# Substitutions in a minibinder against GDP-mannose pyrophosphatase

The target was GDP-mannose pyrophosphatase from a Rhodospirillaceae bacterium.

Target sequence: MSNRPVKLKARRKLFSNSKWHIGTDSIEDLKTGTTVEDYVVLEAVTPRDDKVTGCTVLPIFKDHILLLRNYRHPVDQYFWEGARGFIEPGEEPRSAALREVKEEVGLVANTYDVIPLGYCFPESSTMIARAALFAIVGLAISTEELDKNEPGLGKAQAFTFAEINRMMGAHEIEDATTCIAIDRYMRSRRIS

Starting binder sequence: SSGAVMTEAERDQLNLLLQLLRIDLEDAEENGGADEETIREIREAIAVNSKMYNESLVEAALQ

Predicted complex (target, then binder):
């Protein structure tokens, strides 16, 4: 049994779309008695037991990492990002990684080319949303037509590992899951 | 050929192919393990696809 420091008093759903339930929690801190009546929480409409909602994938081609120059509406800004997307109902995270690279970059690989980089919570204070992180090697150009229907999806550009290291040190990559995936991939290469 | 106007998505894919080919060429030249025929083939693929890409830009600008 979990021993929680906070009591959930009530949960209220305020809005839903095809991806998210948005609501508020009324909570009480059991040590201090402090309450919050309108704690904002986002939850996937089809939640998984492991809380994984999406993936971020680094396509690796030789000594290069491919990044997309995506536009993100809420902050009105361009970002350098790996291939990112939701995991579909019943889909394994590794399969989602392959699908996202195909859909967003137009590249394909085999299941054995997928390198897991673990998980992270991009915003644990508000979102019940764990990201699965991957790198994919062994890439080839897809012969199938691309389906680039997502708003703000950009072009892919290849960067050497040296360029990536410079961009990371200069703080030019601001997408959290992309930063974590890059760090974990680069760290794993140095250890082995 | 009249229905062969390249879409933006197809042009983006051609641009990516060119990036990958240039990476392959650099790798082949730097490692010294690739034979001259392999390097020549990569350079030819770059030349052909670069021409196709540039022609698609001109065609799009005329639309």
């Amino acid at each position: 049994m979990s021993n929680r420091p906070v009591k959930l008093k009530a949960r209220r759903k305020l809005f839903s779309n095809s991806k998210w339930h948005i609501g508020t929690d009324s909570i009480e801190d059991l040590k201090t008695g402090t309450t919050v009546e309108d704690y904002v929480v986002l939850e996937a409409v089809t939640p998984r037991d492991d809380k994984v909602t999406g993936c971020t994938v680094l396509p690796i081609f030789k000594d290069h990492i491919l990044l997309l120059r995506n536009y993100r509406h809420p902050v009105d800004q361009y970002f350098w990002e790996g291939a990112r997307g939701f995991i579909e109902p019943g889909e394994e995270p590794r399969s989602a990684a392959l699908r996202e690279v195909k859909e967003e970059v137009g590249l394909v690989a085999n299941t054995y080319d997928v390198i897991p980089l673990g998980y992270c919570f991009p915003e644990s204070s508000t979102m019940i949303a764990r990201a699965a992180l991957f790198a994919i090697v062994g890439l080839a150009i897809s012969t199938e037509e691309l389906d680039k229907n997502e708003p703000g999806l950009g072009k892919a550009q290849a960067f050497t590992f040296a360029e990536i290291n410079r961009m990371m040190g200069a703080h030019e990559i601001e997408d959290a899951t992309t930063c974590i995936a890059i760090d974990r991939y680069m760290r794993s290469r140095r250890i082995s | 050929s009249s229905g062969a106007v390249m879409t933006e998505a197809e042009r983006d894919q051609l641009n990516l192919l060119l990036q990958l080919l240039r990476i392959d060429l650099e790798d082949a030249e730097e490692n010294g393990g690739a034979d001259e025929e392999t390097i020549r083939e990569i350079r030819e693929a770059i030349a052909v696809n670069s021409k196709m890409y540039n022609e698609s830009l001109v065609e799009a600008a005329l639309q």

All structures and effects on binding described here were computed, not measured.

## The hydrophobic patch and its rim

With L20I, in the binder's first helix, the modelled interface deteriorated. Leucine had rested against target F61, L66, L107 and I141, whereas isoleucine reached only F61 and I141. Branching closer to the backbone probably suited this hydrophobic patch less well, and the starting design remained the current lead.

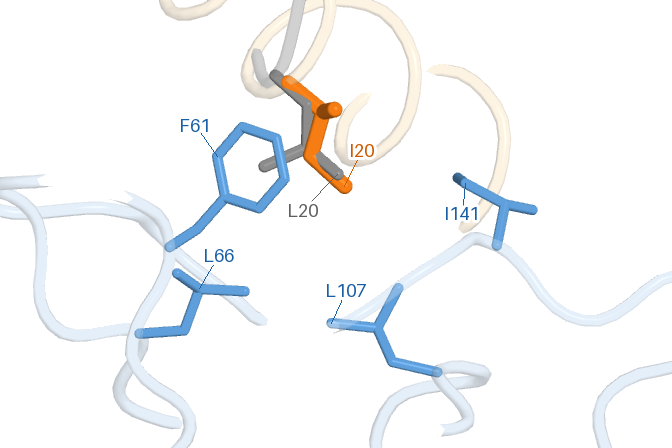
L20I is shown with the old side chain gray, the new one orange, and target F61, L66, L107 and I141 blue. Dashes in these pictures mark polar contacts in a single prediction; the text counts only contacts that most of the models share.

L16M+D27E came out far behind in the prediction. Binder L16 had touched target A156 and binder D27 had formed a salt bridge with target K62, but the variant could not be placed reliably. The longer side chains may have fitted poorly despite their similar chemistry, though neither could be blamed individually.

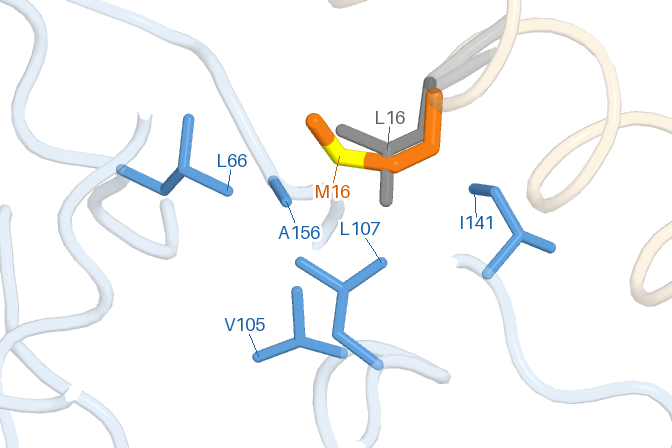
L16M is overlaid on the earlier design's pose, near target L66, V105, L107, I141 and A156.

## Where the first helix faces the target's loops

V5P+A9R was predicted to bind more tightly and became the current lead. Binder position 5, in a loop, made no lasting contact before or after. At position 9, where alanine had made none either, arginine hydrogen-bonded to the backbone of target E104 and lay against target K148 and L153. Its reach and hydrogen-bond donors offered a plausible explanation, although a contribution from proline could not be excluded.

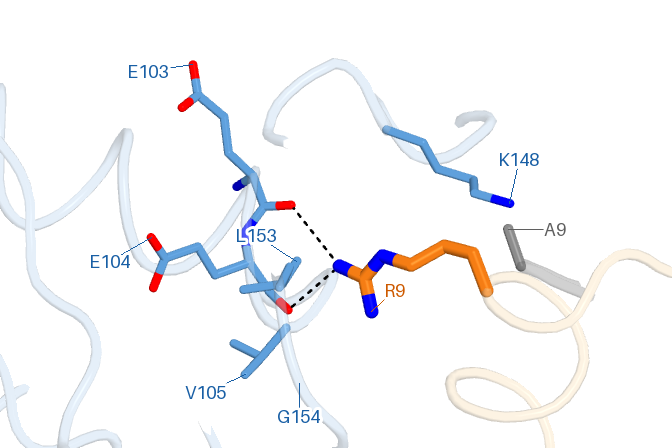
A9R is shown among target E103, E104, V105, K148, L153 and G154.

The modelled interface improved with L17K, which was carried forward. Lysine touched target I141 as leucine had, while binder L16 lost contact with target V105, so the contacts did not explain the gain. Possibly lysine's hydrocarbon stem preserved the packing while its charged tip better suited the surrounding water.

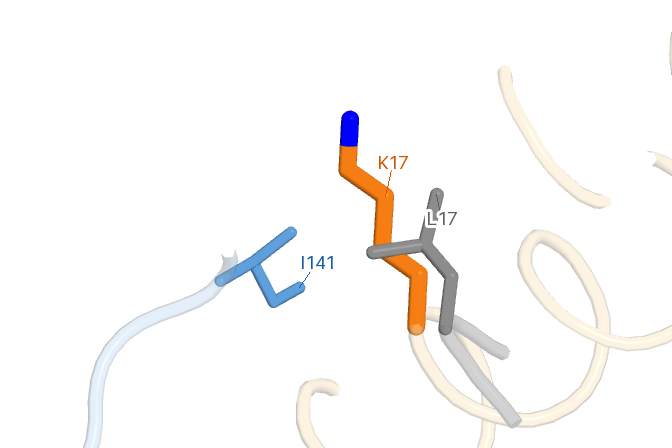
L17K is shown beside target I141.

E10R left the prediction essentially unchanged and was not kept. It replaced a like-charge pairing with target E145 by packing and a salt bridge, and binder L16 gained contact with target L107. The apparently better charge match brought no net benefit, perhaps because water screens such interactions.

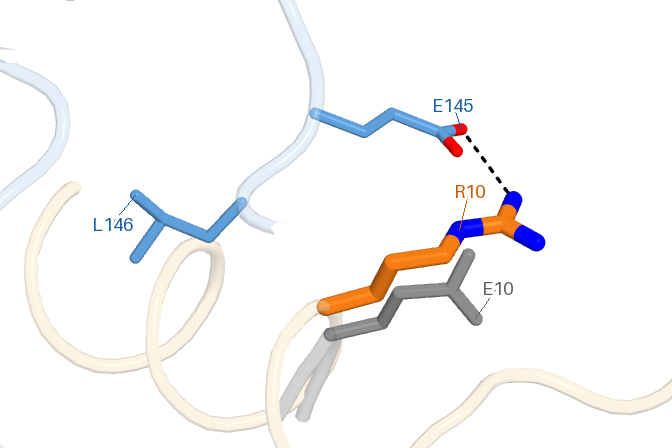
E10R is shown with target E145 and L146.

## Along the binding face of the helix

R9N+Q19N+L20F+I23V fell far behind the current lead in the prediction. Binder R9 had hydrogen-bonded to the target backbone at E103 and K148, and binder Q19 at A156 and A158, while binder L20 and I23 had packed around target F61. No dependable binding arrangement emerged for the variant. Shortening three side chains while enlarging another may have spoiled both reach and fit.

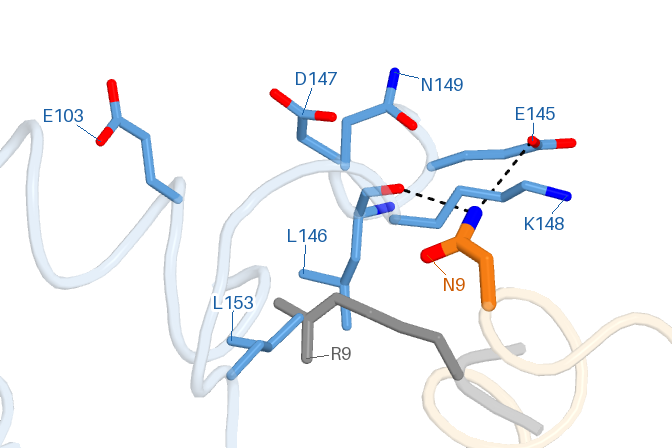
R9N is shown near target residues including E103, L146, K148 and L153.

D12H+Q13K+N15D+L20M came out ahead in the prediction and became the current lead. Binder H12 retained the contact with target K155, and binder D15 formed a salt bridge to that lysine where asparagine had lacked a steady partner. Binder K13 stayed against target L146 but hydrogen-bonded to the target backbone at S142 and E144 instead of V105. Binder M20 kept target F61, L107 and I141 but lost L66.

Elsewhere, binder R9 gained a hydrogen bond to the backbone of target G154, and binder L16 met target L107. The new polar contacts may have helped, but no single substitution could be credited.

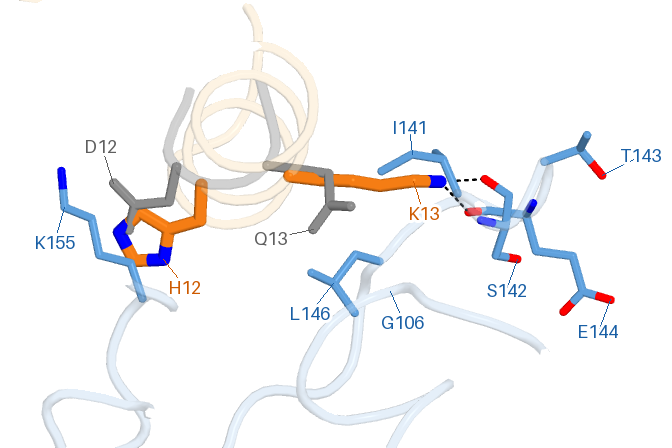
Q13K and D12H are shown with target residues including S142, E144, L146 and K155.

R9E+K13M+L16F+M20L was predicted to bind far more weakly. Binder E9 held none of arginine's contacts, and binder M13 touched target L146 and L153 without lysine's hydrogen bonds. Binder F16 exchanged target L107 for Q157, while binder L20 regained target L66. The pose shifted, breaking the links from binder D15, K17 and Q19 to target K155, I141 and A156, respectively. Lost hydrogen bonding probably contributed, since neither glutamate nor methionine side chains can donate to backbone carbonyls.

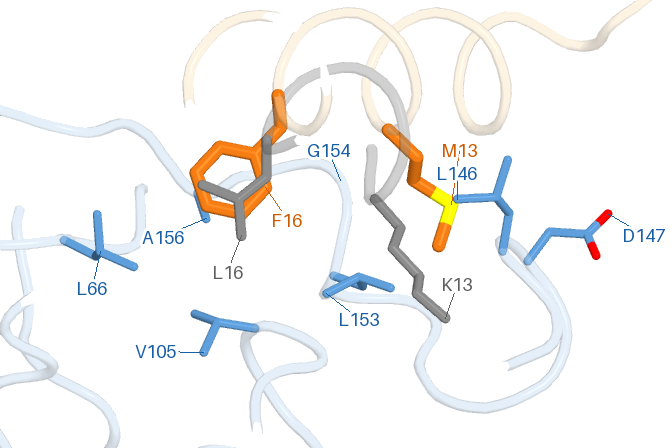
K13M and L16F are shown with target residues including L66, L146, L153 and A156.

## The binding face and its periphery

The modelled interface deteriorated with E10R+M52I. Binder R10 removed the like-charge pairing with target E145 but found no stable partner, and position 52, in the binder's second helix, had none before or after. Binder R9 gave up its backbone hydrogen bonds to target E104, K148 and G154 for a salt bridge with target E150. That exchange seemed unfavorable, even with a new hydrogen bond from binder H12 to the backbone of target L153.

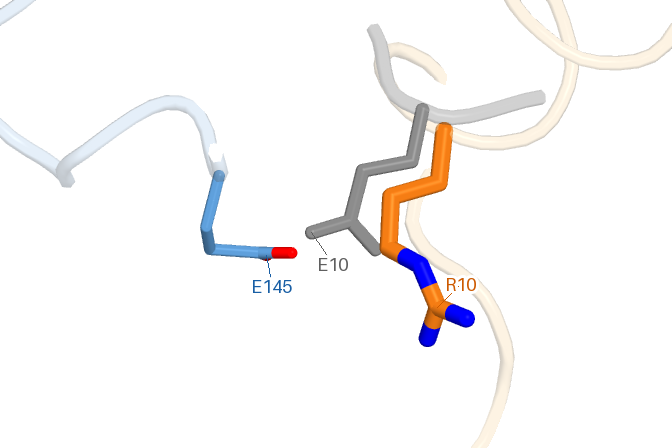
E10R is shown alongside target E145.

For K13Q+L16I+K17E+M20R, the prediction was weaker binding. The binder adopted a different pose in which none of these positions steadily engaged the target, losing the hydrogen bonds to target S142 and E144 and the packing around L107 and I141. A charged arginine facing the hydrophobic patch was one possible cause, inseparable here from the other substitutions.

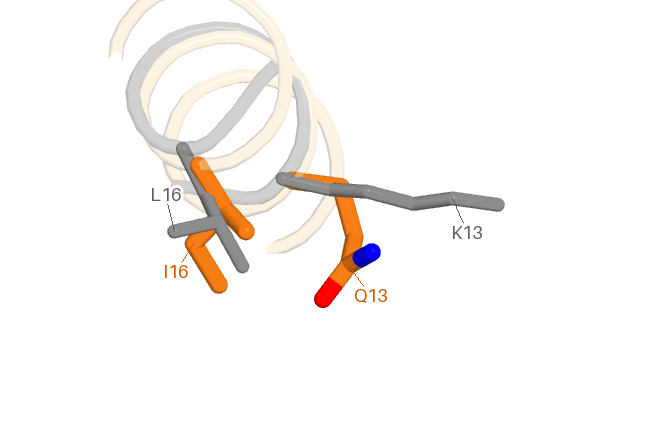
K13Q and L16I are shown with the old binder overlaid on the new pose and no target residue close enough to draw.

E10R+D35S came out behind in the prediction. Binder R10 only grazed target L146, and position 35, in a binder loop, remained without a lasting contact. Although binder M6 gained contact with L146, binder K13 lost it, and binder R9 lost its hydrogen bonds to target E104 and G154. The disturbance of R9 again offered a possible explanation.

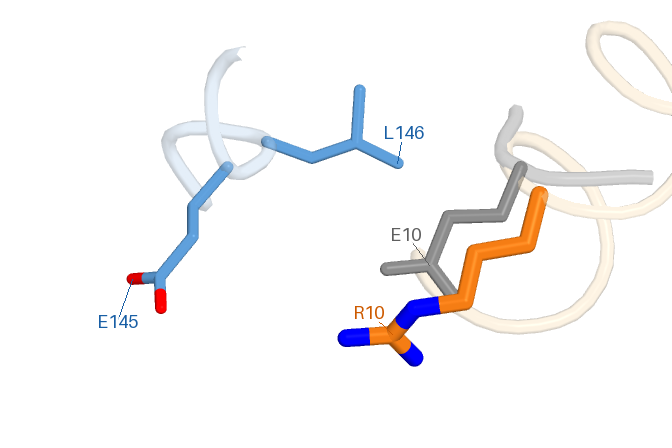
E10R is shown near target E145 and L146.

Tested alone on the current lead, E10R was predicted to bind more weakly. The new arginine lay against target L146 rather than pairing with E145, while binder R9 lost its hydrogen bonds to target E104 and G154 and its contact with L153. E10R was thus sufficient to disturb its neighbor. It may have been neutral earlier because that lead had a different R9 arrangement, without the G154 bond, and allowed the salt bridge to E145.

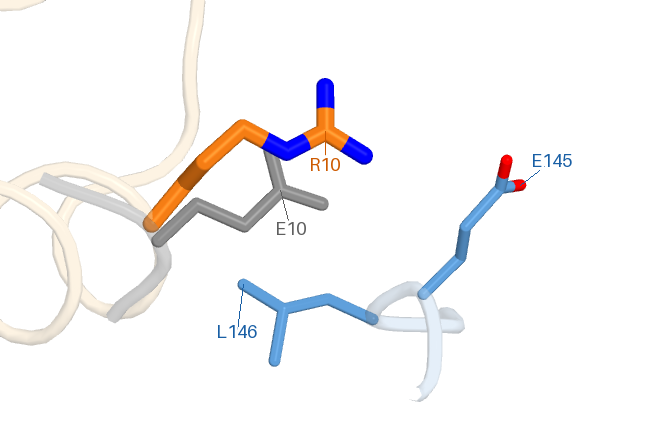
E10R is drawn together with target E145 and L146.

M6K made no appreciable difference to the prediction and was not retained. Neither methionine nor lysine at this binder loop position held a contact with the target, so the added charge apparently had little to act on.

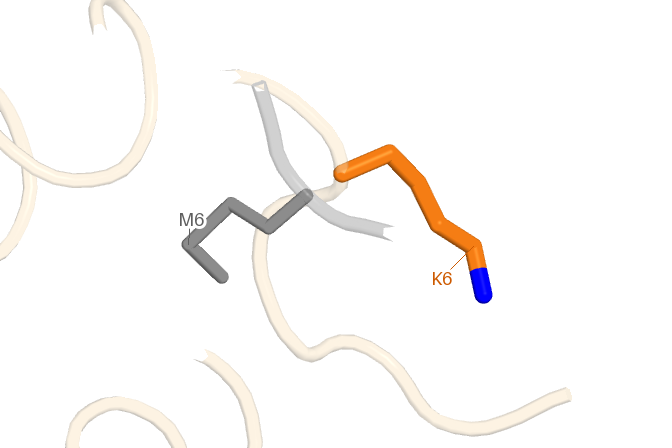
M6K is shown with no target residue near enough to draw.

R9K+K13R+L16F+K17L caused the modelled interface to deteriorate sharply. Binder R9 and K13 had hydrogen-bonded to the target backbone, binder L16 had nestled against target L66, L107 and A156, and binder K17 had touched target I141. The variant's placement was too uncertain to assign new contacts. Preserving positive charge at positions 9 and 13 was not enough in this combination; altered donor geometry, phenylalanine's bulk and the reversal of L17K could each have contributed.

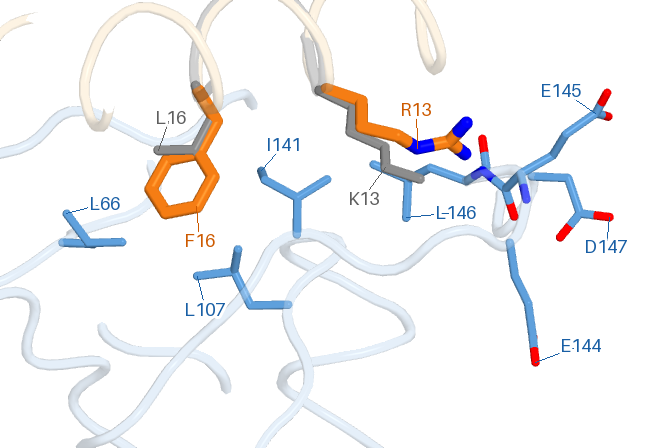
K13R and L16F are overlaid on the earlier design's pose, with target residues including L66, L107, I141, E144 and L146.

L18I+M52I came out about level in the prediction, and the current lead stayed in place. Neither binder position engaged the target steadily before or after, consistent with these mild hydrophobic exchanges being tolerated.

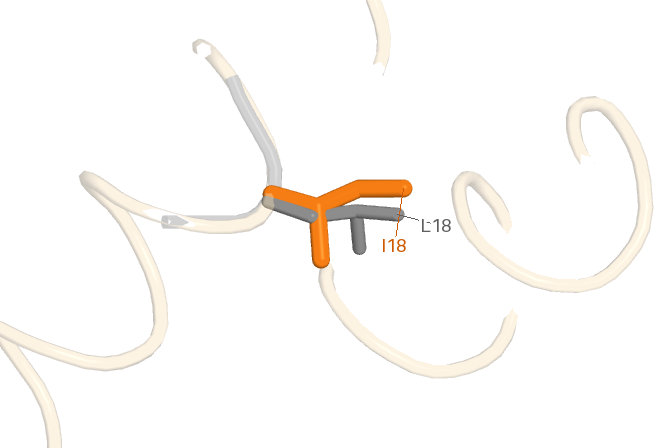
L18I is shown with no target residue within drawing distance.

## The interface as a whole

The best design carried V5P+A9R+D12H+Q13K+N15D+L17K+L20M. It was predicted to bind far more tightly than the starting design, with a confidently modelled interface.

Final binder sequence: SSGAPMTERERHKLDLKLQMLRIDLEDAEENGGADEETIREIREAIAVNSKMYNESLVEAALQ

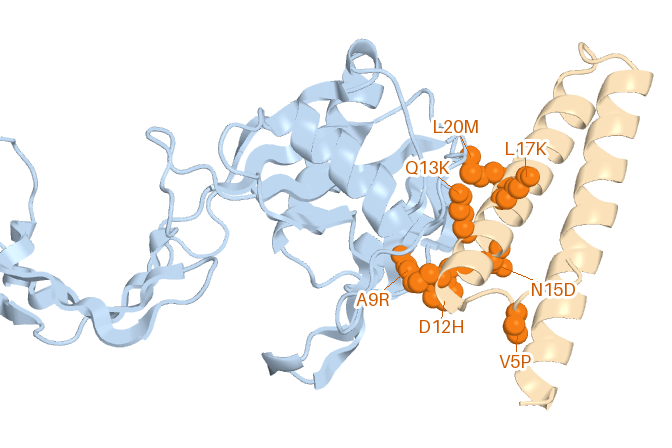
The final complex is shown with the target pale blue, the binder pale orange, and side chains that differ from the start as orange spheres.

The predictions favored a single binding helix with a hydrophobic center and polar flanks. At the center, nonaromatic hydrophobic side chains, binder L16, M20 and I23, covered target F61, L66, L107, I141 and A156. Leucine also served at binder position 20, and lysine was preferred to leucine at 17. Long hydrogen-bond donors, binder R9, K13 and Q19, reached the target backbone. Acidic side chains met the target's lysines: binder D15, alongside H12, engaged K155, while binder D24 and D27 paired with K62. Most of these preferences were inferred from contacts and combined substitutions.

The predictions argued against isoleucine at binder position 20 and against arginine at 10, which was neutral at best and otherwise disturbed R9. They also disfavored combinations that replaced L16, removed the favored donors at 9, 13 or 19, or placed an aromatic or charged side chain at 20.